Student: The site features a leucine on a target helix, surrounded by binder tyrosines. The target is an ArsR/SmtB family transcription factor: MRTLFHPKIEDIQLTMVFHALSDPTRLDMVRGMLLDPLFNCSARYPNIPKSTRSHHLRILRESGLVLVEPVGTSQSVSIRREELDSRFPGLLDTITNTINPI

The binder is a nanobody, numbered sequentially rather than by an antibody scheme: QVQLVESGGRLVQTGGSLRLSCAASGDTDSIFATGWFRQAPGKEREFVAAISSSGGYAYYADSVAGRFTISRDNAKNTVALQMNSLKPEDTAIYYCAAMGRSSPGNEYNYWGQGTQVTVSS

Backbone model:
Amino acid sequence: MRTLFHPKIEDIQLTMVFHALSDPTRLDMVRGMLLDPLFNCSARYPNIPKSTRSHHLRILRESGLVLVEPVGTSQSVSIRREELDSRFPGLLDTITNTINPI
Amino acid sequence: QVQLVESGGRLVQTGGSLRLSCAASGDTDSIFATGWFRQAPGKEREFVAAISSSGGYAYYADSVAGRFTISRDNAKNTVALQMNSLKPEDTAIYYCAAMGRSSPGNEYNYWGQGTQVTVSS
């Protein structure tokens, strides 16, 4: 298994976070991971090819939003909630906001 | 600390509707999200729906999407679950739960005592 890169909390860049969230599928993934403790990416997005889901997950991981850990032959995916709340207060509230017309 | 009290569970017929309510008290400003879970006899507890405190973003389990609606009344510190087109498979104890802003990951750390919903055929 290749070593998975996760930025240290102090190295997480806001521009990388915004880039990771600039895709509607990735934004929806993060929202599901935040709100559903049983979130499963393959079950939730069966019509998205596995390679595309893995690409999205890599972008989320490398931005610092998501922690990916091996569990047996599988992977565990979770939001780095405490670290993100500490470094970017209010970010997770914004991510779970509805569209706000002016 | 946050206290949650569910109400509205009862016996209904298949195809019927029911509205559950969850009243929150205490340090309600510390809540990030409020949700509903359910547990049928002999089964694992499962996620039903959740709504964020700040933006009202609603998220649903696939099994209830399109039939259930979660909503929030900030003035009354209540969250409601409108359940339509009920099926016998929806029979369970329904728990209101809240995720605190300091909660690790996406753990729901405040729980109500549950309200029984029974859907008869």

Tutor: That is target Leu35, met by the binder's CDR2 and CDR3 loops. However plausible, all structures and binding effects here are computed, not measured.

Student: Is Ala58→Ser with Asn109→Asp predicted to improve on the starting design, our parent?

Tutor: No, a step backward. Neither position, in CDR2 and CDR3 respectively, touches the target steadily before or after. Binder Gly55 loses a backbone hydrogen bond with target Thr98, so the harm may be indirect.

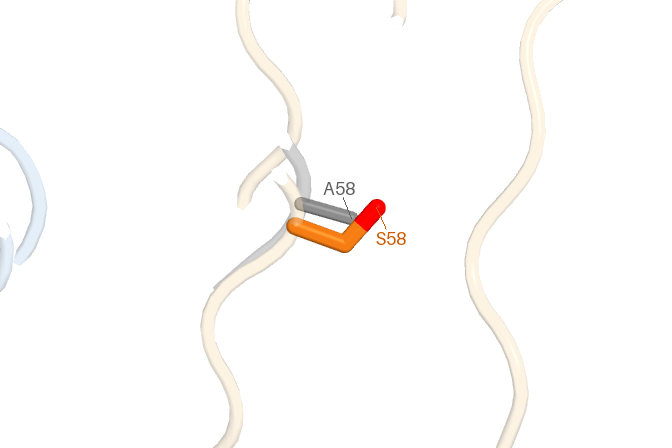
Ala58→Ser, with no target residue near enough to draw; close-ups show old side chains gray, new ones orange and target residues blue. Only one of the repeated predictions is pictured each time, with dashes for its possible hydrogen bonds; only those that persist from model to model count as bonds in the text.

Student: How do you rate Gly55→Glu in CDR2?

Tutor: Harmful, the prediction says. Glycine's backbone hydrogen-bonds to target Thr98, whereas glutamate engages neighboring Asn97 instead. Glycine's flexibility may suit this turn.

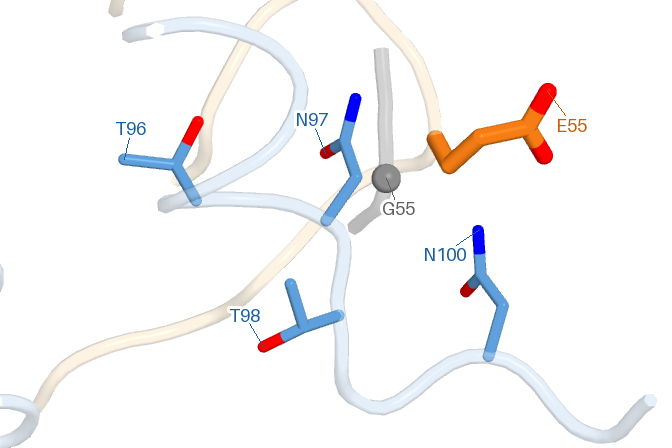
Gly55→Glu beside target Thr96, Asn97 and Thr98.

Student: Is Ser52→Tyr with Arg101→Leu the better binder?

Tutor: No, predicted far worse, with no reliable placement on the target. In the parent, Ser52 in CDR2 hydrogen-bonds to target Thr96's backbone, and Arg101 in CDR3 forms a salt bridge with target Asp93. Added bulk or lost charge could be responsible.

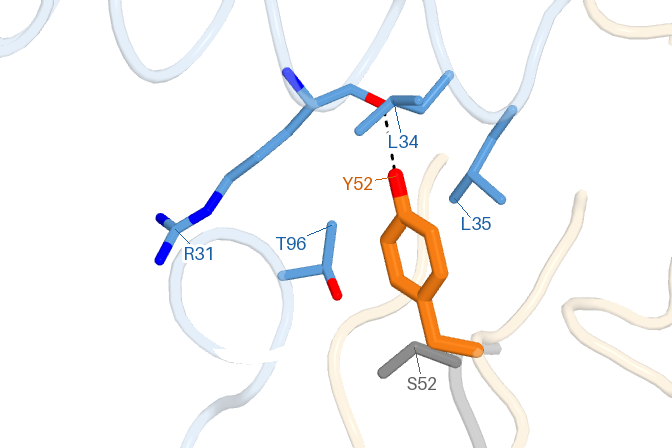
Ser52→Tyr near target Leu35 and Thr96.

Student: How would binding shift with Gly105→Asp and Tyr108→Phe in CDR3?

Tutor: It is predicted to weaken sharply, leaving the pose uncertain. Phenylalanine lacks the hydroxyl that probably bonds to target Leu35's backbone. Aspartate may crowd the spot where glycine grazes target Ile79 and Arg81.

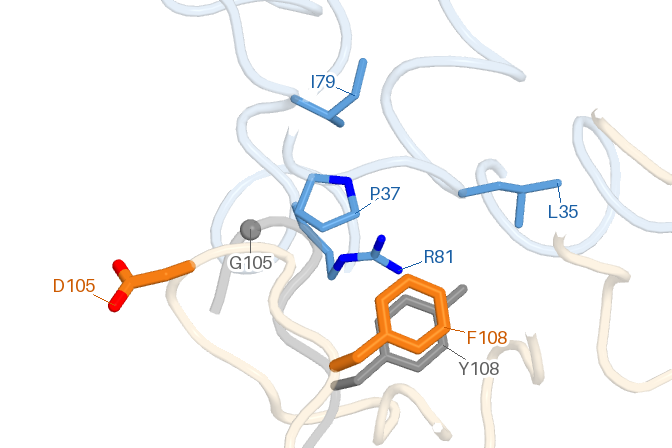
Tyr108→Phe and Gly105→Asp near target Leu35, Pro37 and Arg81.

Student: With Tyr59→Asn and Arg101→Tyr, would the complex be more or less stable?

Tutor: Much less stable in the model, which finds no convincing arrangement. The candidate gives up both the salt bridge and a CDR2 ring lying against target Gly32, Leu35, Asp36 and Arg44. Either loss could matter.

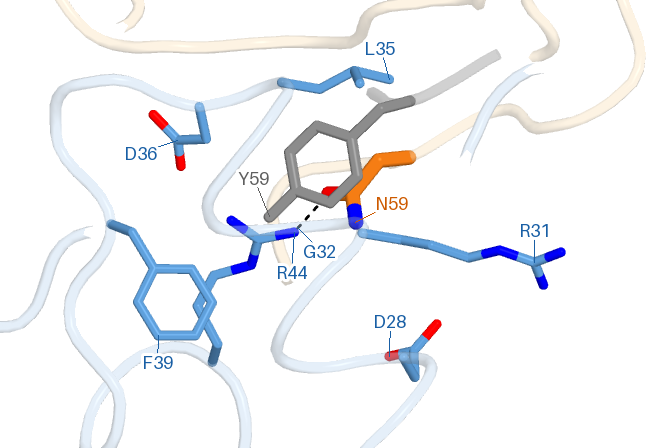
Tyr59→Asn near target Gly32, Leu35 and Arg44.

Student: Is binding preserved with Ala50→Trp and Tyr59→Trp?

Tutor: No, predicted binding is greatly reduced, and no clear pose emerges. Both original CDR2 residues rest on target Leu35, where a pair of tryptophans may not fit.

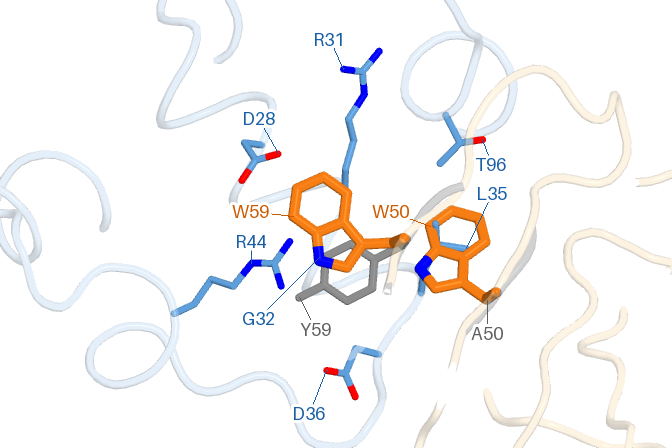
Tyr59→Trp and Ala50→Trp laid onto the parent's pose, around target Leu35.

Student: Do Tyr57→Gly, Ala58→Ser, Tyr59→Phe and Gly100→Tyr together improve on the parent?

Tutor: Yes, a predicted improvement, and this becomes the parent. Losing Tyr57 gives up packing against target Arg31, Leu35, Thr96 and Thr98. However, Ser58 gains a backbone hydrogen bond to Arg31, and Phe59 adds target Arg31 and Phe39 to the ring's contacts. Tyr100 in CDR3 keeps glycine's backbone bond to target Arg81. Binder Ser52 and Ser54 now bond to target Asn97, suggesting that CDR2 resettles, but no single substitution can take the credit.

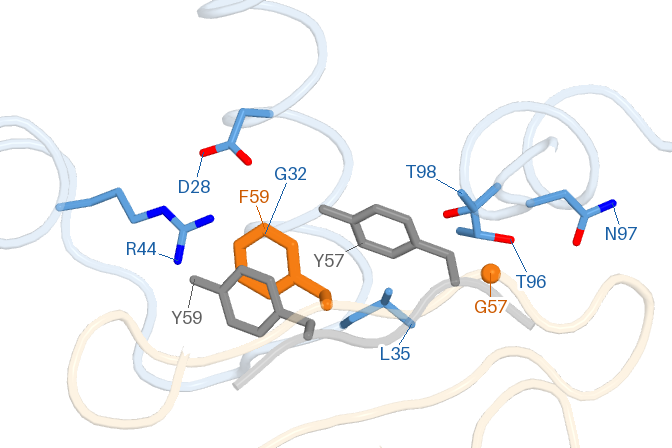
Tyr59→Phe and Tyr57→Gly near target Leu35, Arg44 and Thr96.

Student: How do you rate Ser54→Pro in CDR2?

Tutor: Neutral, by prediction, so the parent stays. Proline loses serine's hydrogen bond to target Asn97, but new bonds from binder Ser53 to Asn97 and Ser52 to target Thr96 may compensate.

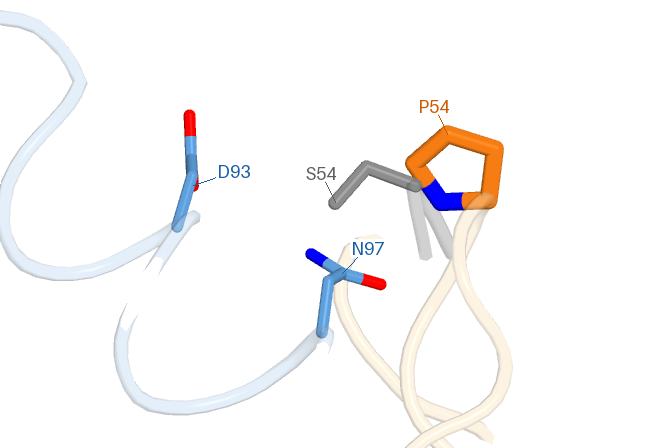
Ser54→Pro near target Asp93 and Asn97.

Student: Is Ser102→Asn the better binder?

Tutor: No, predicted comparable, and it is not kept. Neither polar side chain at this CDR3 position makes lasting contact with the target.

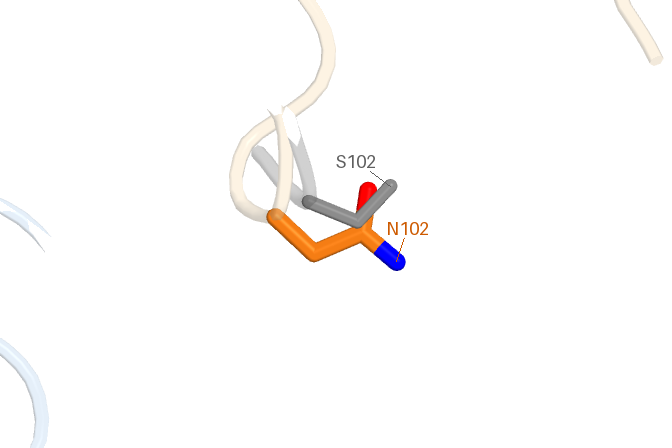
Ser102→Asn, with no target residue near enough to draw.

Student: How would binding shift with Ala50→Asn, Gly55→Phe, Tyr100→Met and Arg101→Ile?

Tutor: It is expected to weaken greatly, with no dependable pose. A polar group replaces alanine against target Leu35, a ring enters the turn by target Asn97, and the salt bridge goes. Positions 100 and 101 also supply the parent's backbone bonds to target Arg81. The causes cannot be separated.

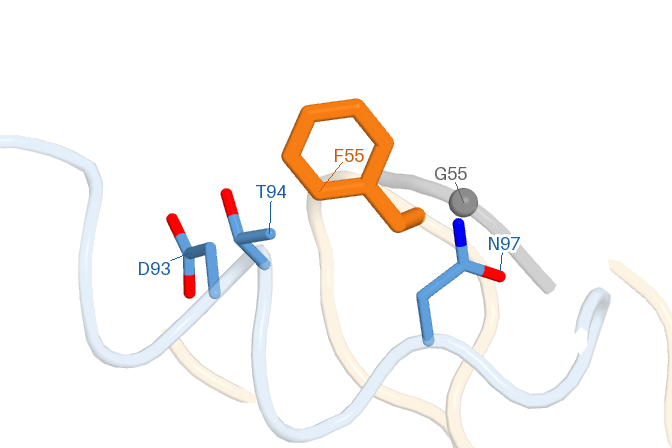
Gly55→Phe near target Asp93, Thr94 and Asn97.

Student: With Phe59→Tyr, would the complex be more or less stable?

Tutor: About equally stable in the model, so phenylalanine stays. Tyrosine adds hydrogen bonds to target Asp28 and Arg44 but stops packing against Asp36 and Phe39. The shared ring seems to matter more than the hydroxyl.

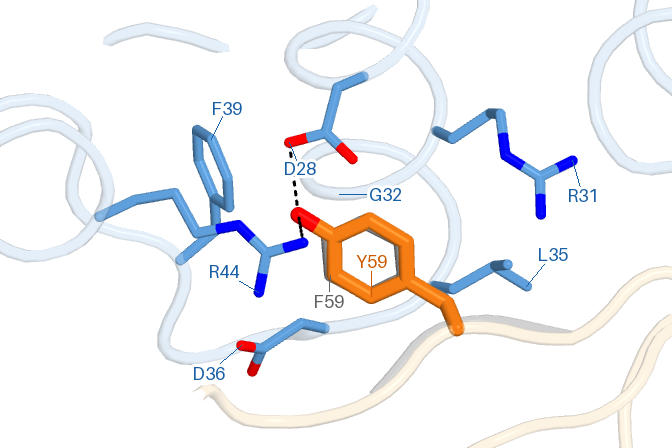
Phe59→Tyr among target Asp28, Leu35, Phe39 and Arg44.

Student: Is binding preserved with Ser52→Ala, Gly57→Pro, Phe59→Met and Gly105→Gln?

Tutor: No, it falls steeply in the prediction, and placement is unreliable. Ser52's hydroxyl by target Asn97 goes, as does the ring on target Leu35. Proline constrains CDR2, and glutamine adds bulk where Gly105's backbone bonds to target Arg81. Any of these could contribute.

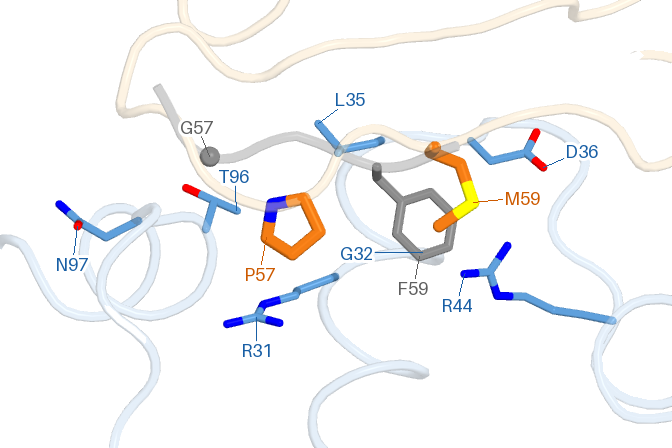
Phe59→Met and Gly57→Pro near target Arg31, Leu35 and Thr96.

Student: Is Gly57→Ile an improvement?

Tutor: No, a predicted step backward. Where glycine only brushes the target, isoleucine presses against Arg31 and Thr96 and forms a backbone bond with Thr96. Yet binder Ser58 loses its bond to Arg31, so filling this space may displace a more useful contact.

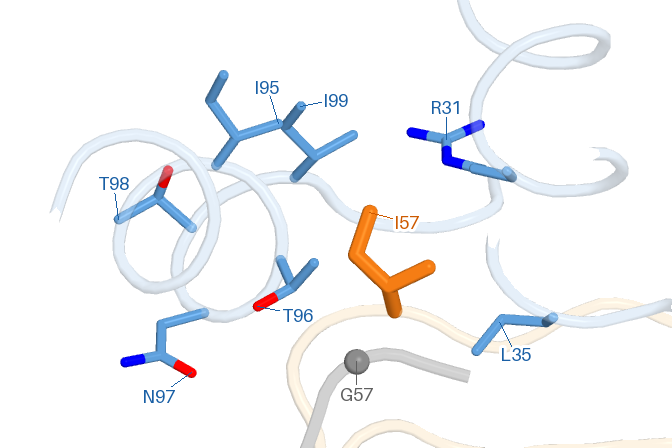
Gly57→Ile near target Arg31 and Thr96.

Student: How do you rate Gly56→Ala with Met99→Gln?

Tutor: Beneficial, by prediction, making this the new parent. In CDR3, methionine only skims target Leu34, Leu35 and Arg81, whereas glutamine hydrogen-bonds to Leu34's backbone and to Arg81. An amide, both donor and acceptor, suits those partners, although binder Tyr100 and Arg101 lose their backbone bonds to Arg81. Ala56 in CDR2 extends glycine's light contact with target Asn97 to Thr98 and Ile99. Glutamine is the more obvious explanation, but its effect is not isolated.

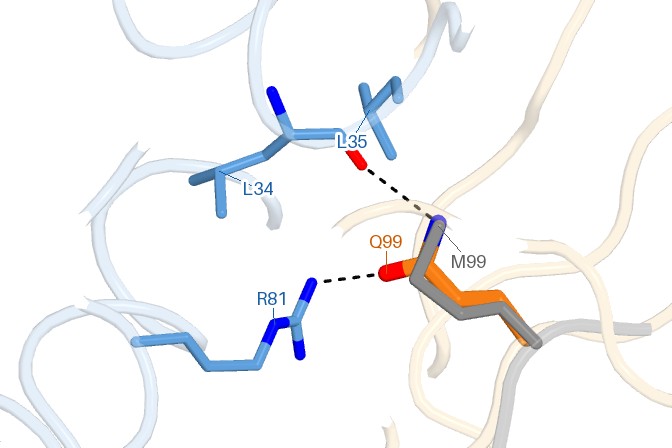
Met99→Gln beside target Leu34, Leu35 and Arg81.

Student: On this parent, is Ser54→Pro the better binder?

Tutor: Yes, predicted better, and it is carried forward. Proline gives up serine's hydrogen bonds to target Asn97 but still packs there, while binder Ala56 gains packing and a backbone bond to Asn97. Other contacts disappear, including binder Ser52's bond to target Thr96. Since this substitution was neutral earlier, proline's stiffness may help only in the altered loop.

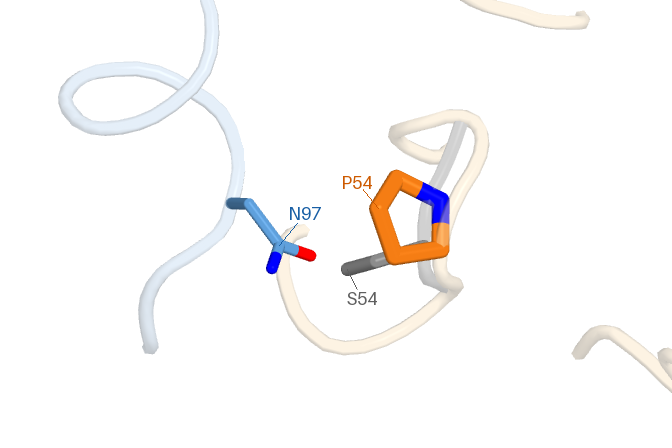
Ser54→Pro beside target Asn97.

Student: How would binding shift with Ala56→Leu, Gly57→Ala, Tyr100→Phe and Asn106→Asp?

Tutor: It is predicted to weaken severely, without a trustworthy pose. Asn106 in CDR3 bonds to target Met33's backbone, and aspartate lacks its side-chain donor. Larger residues at 56 and 57 may also crowd target Asn97. Tyr100 hardly meets the target, so its contacts explain little.

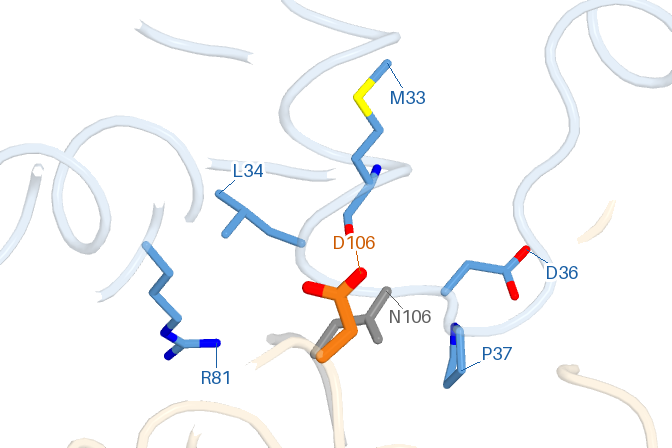
Asn106→Asp laid onto the parent's pose, near target Met33, Leu34 and Pro37.

Student: Which design is best overall, and what does this target want?

Tutor: The last parent, confidently placed and predicted to bind far better than the start. It carries Pro54, Ala56, Gly57, Ser58, Phe59, Gln99 and Tyr100: QVQLVESGGRLVQTGGSLRLSCAASGDTDSIFATGWFRQAPGKEREFVAAISSPGAGSFYADSVAGRFTISRDNAKNTVALQMNSLKPEDTAIYYCAAQYRSSPGNEYNYWGQGTQVTVSS

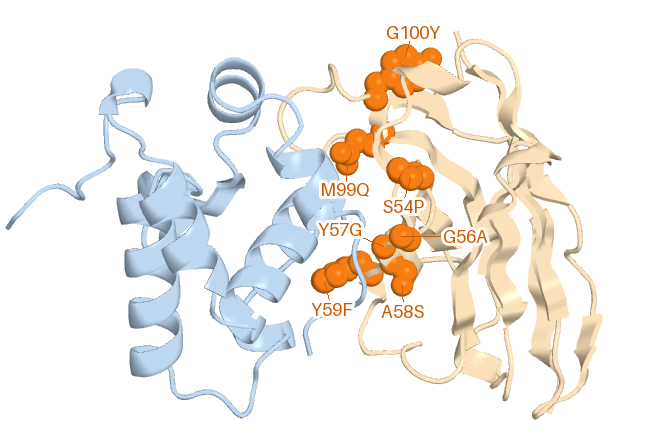
The final complex, with target pale blue, binder pale orange and changed side chains as orange spheres.

Tutor: The predictions favor covering target Leu35 with phenylalanine or tyrosine at binder position 59, beside a small Ala50. They favor polar partners for the target's backbone from Met33 to Leu35, supplied by Asn106, Gln99 and Tyr108, and a positive Arg101 opposite target Asp93. Around target Asn97, they favor a compact CDR2 with Ser52, Pro54 and Ala56. Binder Phe32, Phe37, Phe47 and Asp62 also contact the target throughout, but are untested.

Avoid glutamate at 55 and isoleucine at 57, each predicted to be harmful alone. Be wary of enlarging Ala50 or Gly105, or replacing Arg101, Asn106 or Tyr108, though that evidence comes only from combined substitutions.